Substitutions in a nanobody against the pilus assembly protein PilZ

A tyrosine on a loop of the target, the pilus assembly protein PilZ from Bacillaceae, marked the site. In the starting model, aromatic side chains of the nanobody gathered around it. Everything said here about binding comes from computed structures and outcomes, with nothing measured.

Target sequence: MLKIGDVIILEHFYADSYGSYKCKLVEKRGSDLYIDYPLNIETGKNVYLLEGTLLKAVFTGEGGSRFQFSTEVKGRAKESIPMLVLAGPALDSLVKVQRRQYVRVETPIDVAVLSVESGKPLFTAVTEDFSAGGAALLAASKESLHAGMELECLLVFPMQGGEYKYKKVKSRVIRIQEAMPGINKISIQFIGTNGIDRQLFLRFCFDRQLDQKKKGLLIHG

Starting nanobody: EVQLVESGGGLVQAGGFLRLSCELRGSTSSNYAMAWFRQAPGKEREFVAGMTWKTYYNEFVKGRFTISRDNAKSTVYLQMSSLKPEDTAIYFCARGSPSLSEFSDERMDYWGRGTQVTVSS

Residues were numbered sequentially along each chain, without an antibody scheme. That tyrosine, target Tyr48, lay against the binder's Phe47 (framework), Tyr56 (CDR2) and Phe103 (CDR3). The CDR3 backbone paired with that of target Tyr48 and Leu50, while the binder's Glu44 and Asp105 formed salt bridges with target Lys45. Each trial was compared with its parent, the best design up to that point.

Trial 1 put histidine in place of Ser99 in CDR3 and was predicted to be tolerated. Serine had no lasting contact, whereas histidine made a backbone hydrogen bond with target Tyr14. The added bond brought no clear benefit, and the parent was kept.

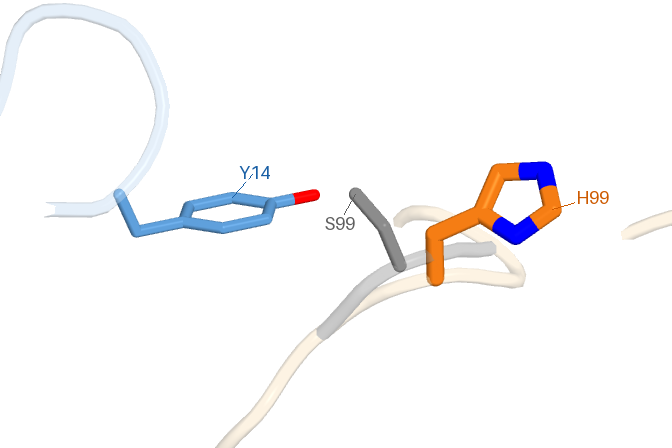
Histidine (orange) in place of binder Ser99 (gray), with target Tyr14 in blue. Only one of the repeated predictions is pictured each time, with dashes for its possible hydrogen bonds; the description keeps to bonds found in a majority of the models.

Trial 2, threonine in place of Asn31 in CDR1 and alanine in place of Ser101 in CDR3, came out level in the prediction. Position 31 had no steady contact in either form. Alanine kept serine's backbone hydrogen bonds with target Leu50 and Thr53, but leaned on target Tyr14 instead of Thr53. The serine hydroxyl seemed dispensable, and neither substitution was retained.

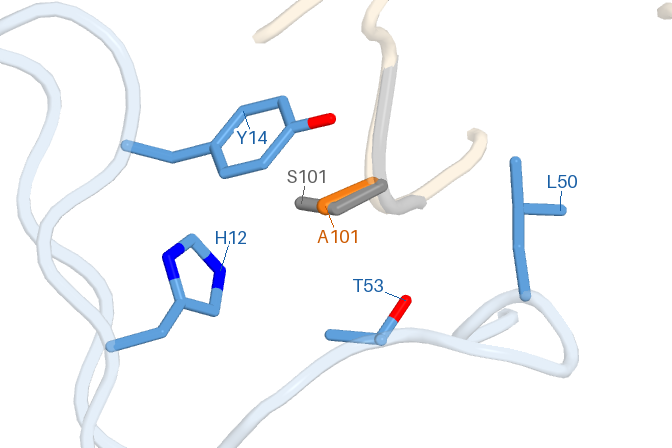
Alanine in place of binder Ser101, with target His12, Tyr14, Leu50 and Thr53.

Trial 3 set tyrosine in place of Ser101 and was predicted to be advantageous. The backbone bonds remained, and the ring rested against target His12 as well as Thr53. Nearby, binder Glu102 gained contact with target Val47, and binder Arg107 bonded to the backbone of target Tyr18. The broad ring probably covered surface beyond the reach of serine or alanine. This design became the parent.

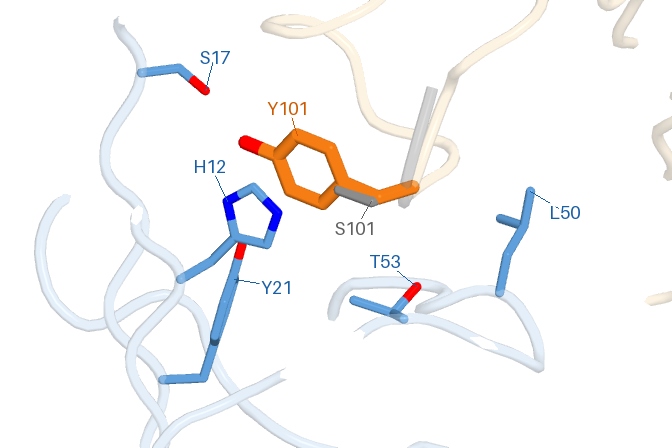
Tyrosine in place of binder Ser101, with target His12, Tyr21, Leu50 and Thr53.

In trial 4, methionine in place of Tyr57 in CDR2 was predicted to be tolerated. Both residues made a backbone hydrogen bond with target Tyr48, which apparently did not require a ring. Binder Glu106 gained a salt bridge with target Lys45, but the parent stood.

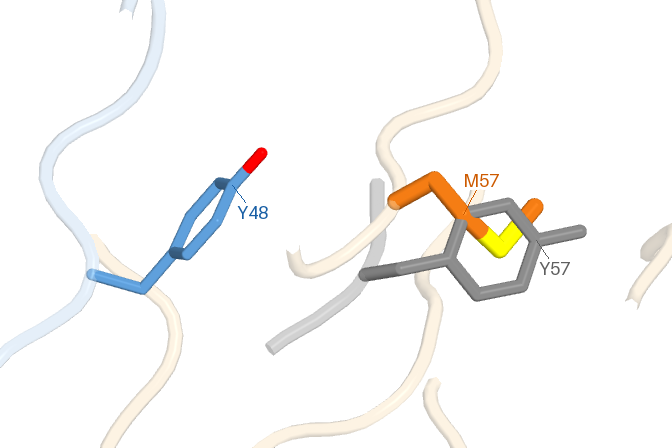
Methionine in place of binder Tyr57, with target Tyr48.

Trial 5, glutamine in place of Glu106 in CDR3, left the prediction about even. Glutamate had only grazed target Thr43 and Lys45, and glutamine grazed Thr43 alone. So loosely engaged a charge seemed to count for little, and the substitution was set aside.

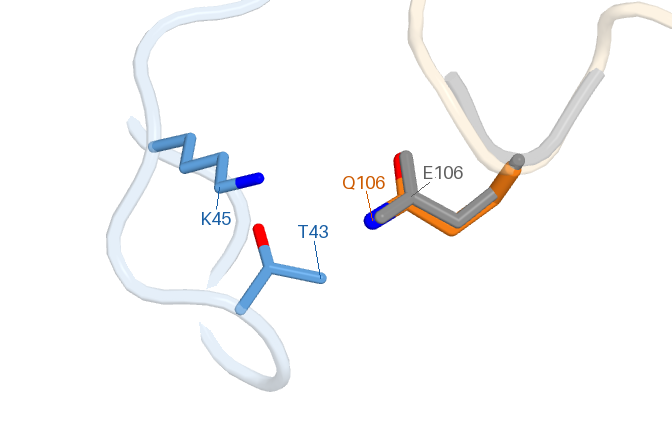
Glutamine in place of binder Glu106, with target Thr43 and Lys45.

Trial 6 put histidine in place of Arg107 in CDR3 and came out behind in the prediction. Arginine had hydrogen-bonded to the backbone of target Tyr18, while the shorter histidine merely brushed target Ser17. The salt bridge from binder Asp105 to target Lys45 also disappeared, suggesting that arginine's reach helped to position this end of the loop. Arginine stayed.

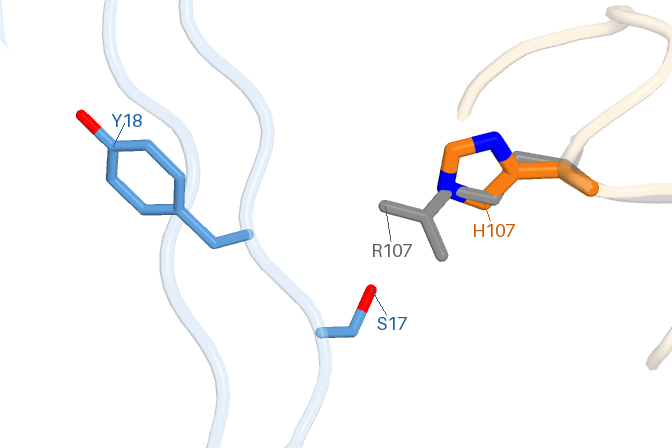
Histidine in place of binder Arg107, with target Ser17 and Tyr18.

Trial 7 combined tryptophan in place of Tyr56 in CDR2 with glutamate in place of Asp105 in CDR3, and came out ahead in the prediction. Tryptophan covered target Tyr48 and Leu50, as tyrosine had, and extended to Glu51. Glutamate preserved the salt bridge with target Lys45. The wider ring, the longer acid or both could have helped, since neither was tried alone. Both were carried forward.

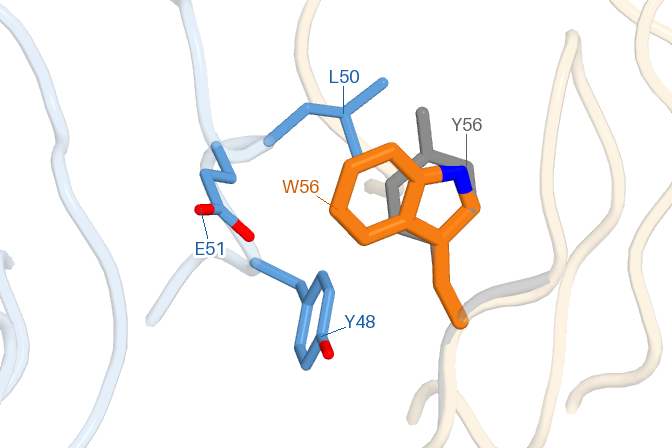
Tryptophan in place of binder Tyr56, with the old binder laid onto the new pose beside target Tyr48, Leu50 and Glu51.

Trial 8 repeated histidine in place of Ser99 on the new parent, and was again predicted to be tolerated. This time neither residue held a contact with the target, consistent with a position at the margin of the interface. Serine was kept.

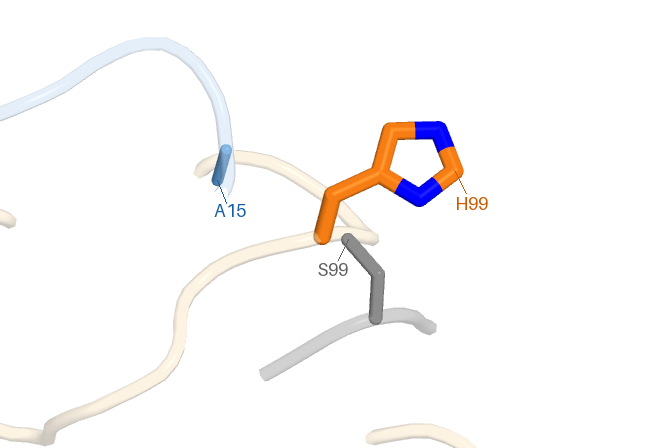
Histidine in place of binder Ser99, with target Ala15.

In trial 9, valine in place of Glu102 in CDR3 was predicted to be advantageous. Glutamate had hydrogen-bonded to target Tyr21 and lain against Tyr21, Val47 and Leu49. Valine left Tyr21 and nestled against target Val47, Tyr48 and Leu49. Binder Tyr101 now settled onto target Tyr21 and Leu49, and binder Glu106 traded its contact with target Thr43 for a hydrogen bond with Asn40. A compact nonpolar residue probably suited this greasy patch better than a charge, while leaving room for the neighbouring ring. This became the parent.

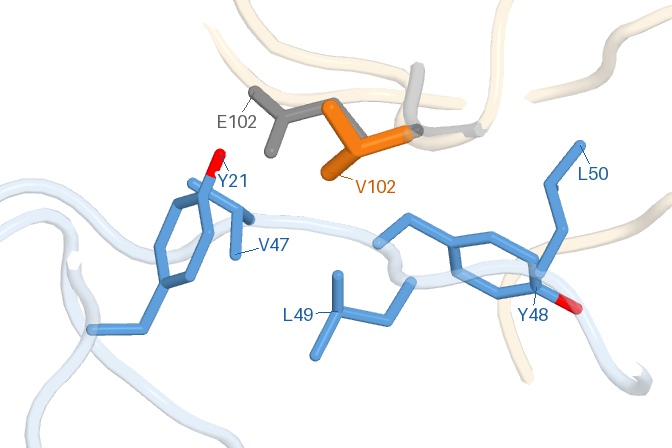
Valine in place of binder Glu102, with target Tyr21, Val47, Tyr48 and Leu49.

Trial 10, tryptophan in place of Tyr101, came out level in the prediction. Like tyrosine, it met target His12 and Thr53, hydrogen-bonded to Tyr21 and kept the backbone bonds. Its other packing shifted from target Tyr21 and Leu49 to Ser17 and Tyr18. Another large ring with a hydrogen bond donor appeared to serve about equally well, and tyrosine remained.

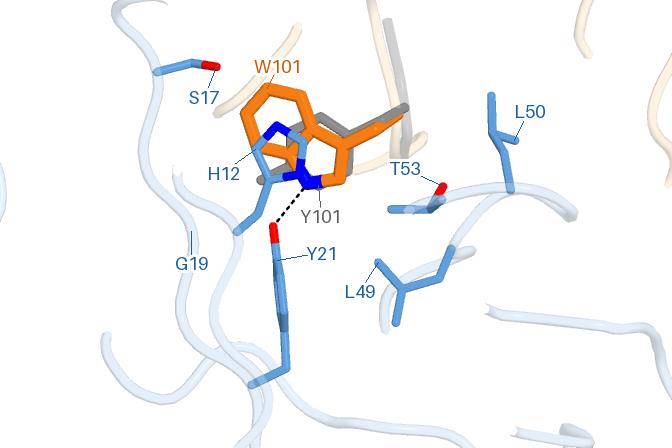
Tryptophan in place of binder Tyr101, with target His12, Ser17, Tyr21 and Thr53.

Trial 11 paired tyrosine in place of Trp56 with leucine in place of Tyr101, and was predicted to be severely damaging. In the parent, these residues had covered target Tyr48 through Glu51, along with His12, Tyr21 and Thr53. The variant could not be placed reliably on the target, so no new contacts could explain the loss. Shrinking both side chains may have removed too much packing, but their shares could not be separated. Both substitutions were dropped.

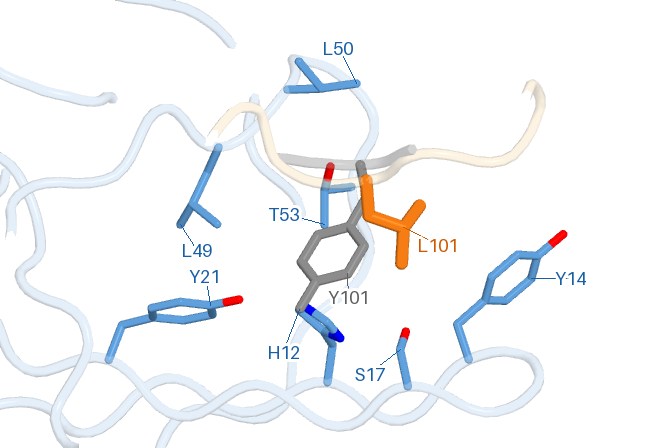
Leucine in place of binder Tyr101, with target His12, Tyr21, Leu49 and Thr53.

With valine in place of Tyr101, trial 12 came out behind in the prediction. Valine kept the backbone bonds and touched target His12, Tyr14 and Thr53, but lost Leu49 and both the packing and hydrogen bond with Tyr21. The salt bridge from binder Glu44 to target Lys45 also went. Valine was probably too short to span the patch, and it was not adopted.

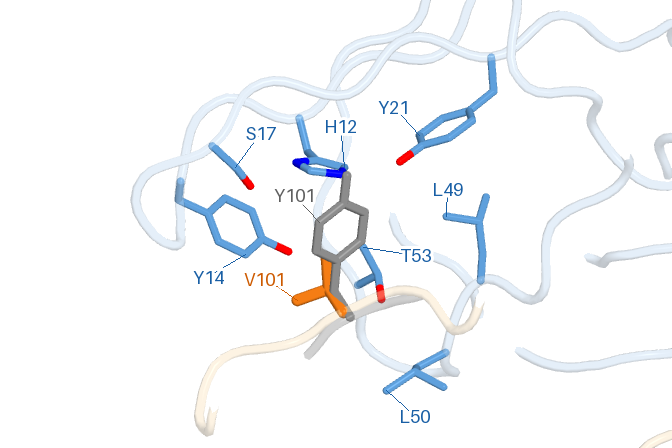
Valine in place of binder Tyr101, with target His12, Tyr14, Tyr21 and Thr53.

Trial 13 set leucine in place of Tyr57 and was predicted to be tolerated. As with methionine, the backbone hydrogen bond with target Tyr48 survived, again suggesting that this side chain mattered little. The parent was unchanged.

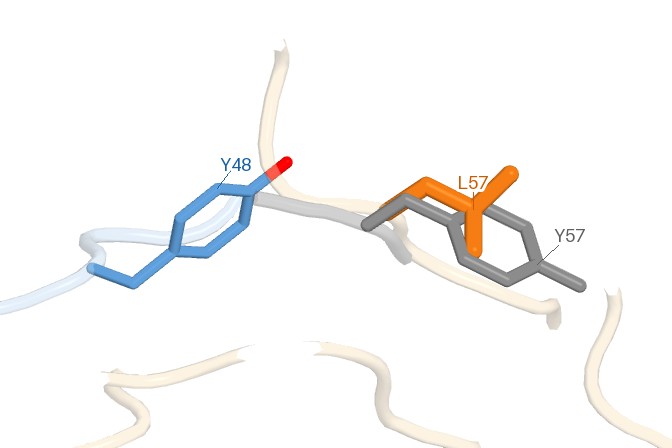
Leucine in place of binder Tyr57, with target Tyr48.

Trial 14, lysine in place of Tyr101 and isoleucine in place of Glu106, came out far behind in the prediction. It removed both the ring that lay against target Tyr21 and Leu49 and the acid that bonded to target Asn40. No dependable arrangement of the complex emerged, leaving the cause uncertain. A flexible, charged lysine plausibly suited the ring's site poorly, though isoleucine may also have contributed. Neither was kept.

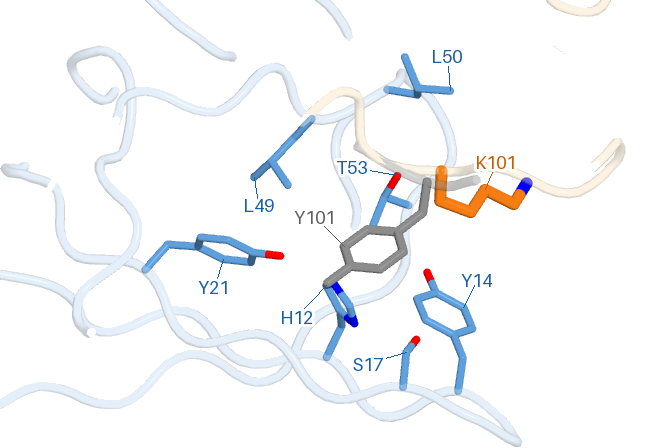
Lysine in place of binder Tyr101, with target His12, Tyr21, Leu49 and Thr53.

In trial 15, histidine in place of Tyr101 was predicted to be strongly damaging. The backbone bonds persisted, but histidine rested only on target Tyr14, giving up the packing against His12, Tyr21, Leu49 and Thr53 and the hydrogen bond with Tyr21. Aromatic character alone seemed insufficient when the ring was small and polar. The parent stood.

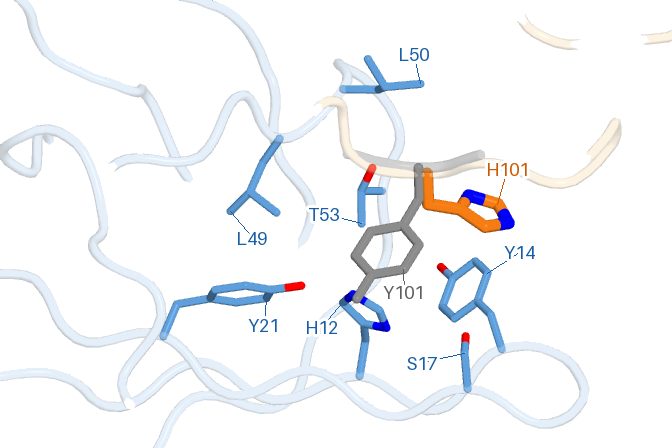
Histidine in place of binder Tyr101, with target His12, Tyr14, Tyr21 and Leu49.

Trial 16 put leucine in place of Val102 and came out behind in the prediction. Leucine still met target Val47 and Leu49 but exchanged Tyr48 for Tyr21, to which binder Arg107 now hydrogen-bonded. Its packing resembled that of the earlier glutamate, so a longer side chain seemed to fit less well here even without a charge. Valine was retained.

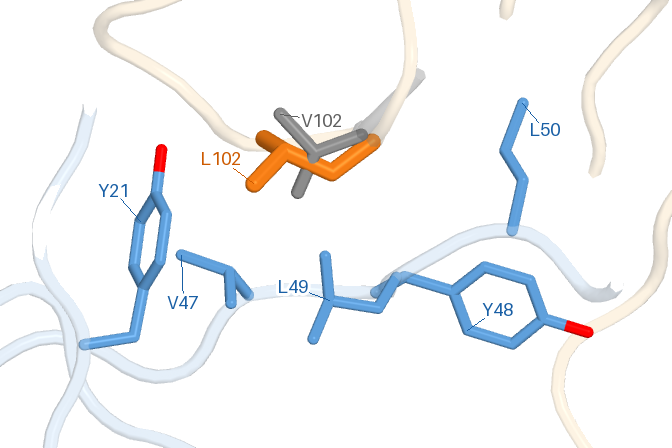
Leucine in place of binder Val102, with target Tyr21, Val47, Tyr48 and Leu49.

Trial 17 joined leucine in place of Tyr101 with aspartate in place of Ser104, both in CDR3, and was predicted to be damaging. Leucine held the backbone bonds but packed only against target Tyr14. Aspartate kept serine's contact with target Val47 and added a hydrogen bond with Asn40. Binder Arg107 bonded to target Ser17, while binder Glu106 drew near the like charge of target Glu42. Loss of the ring was a likely cause, although the aspartate's effect was not isolated. Both substitutions were discarded.

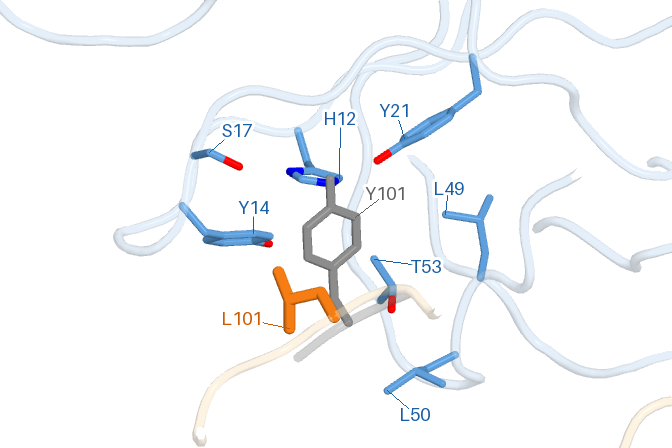
Leucine in place of binder Tyr101, with target Tyr14, Tyr21, Leu50 and Thr53.

The best design overall was that of trial 9, with tryptophan in place of Tyr56, tyrosine in place of Ser101, valine in place of Glu102 and glutamate in place of Asp105. It came out far ahead of the start in the prediction, and its interface was modelled with moderate confidence.

Final nanobody: EVQLVESGGGLVQAGGFLRLSCELRGSTSSNYAMAWFRQAPGKEREFVAGMTWKTWYNEFVKGRFTISRDNAKSTVYLQMSSLKPEDTAIYFCARGSPSLYVFSEERMDYWGRGTQVTVSS

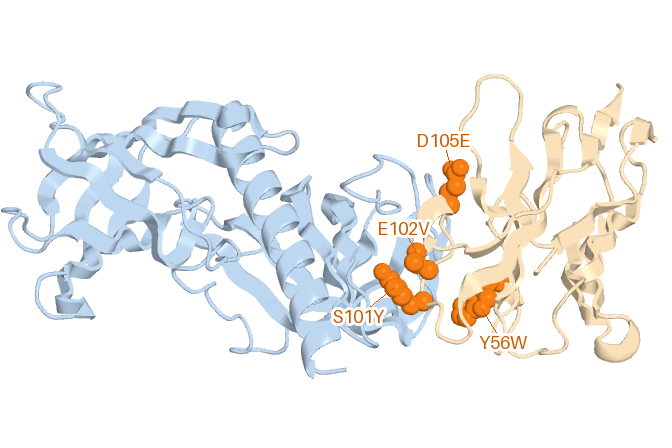
The whole final complex, with the target pale blue, the binder pale orange and the side chains that differ from the start as orange spheres.

The predictions favored a binder whose positions 101 and 103 paired with the backbone of target Leu50 and Tyr48, and whose aromatic residues at 47, 56 and 103 surrounded target Tyr48. The clearest preferences were a large, hydrogen-bonding ring at binder position 101, either tyrosine or tryptophan, and a compact, nonpolar valine at 102. Around this core, the best model had acids at binder positions 44 and 105 facing target Lys45, and arginine at 107 reaching the backbone of target Tyr18. The binder's Trp56 and Glu105 were supported only as a pair, while its positions 31, 57 and 99 accepted the substitutions tried, as 106 did glutamine. The predictions argued against giving up the large ring at 101, lengthening the side chain at 102, or shortening Arg107 to histidine.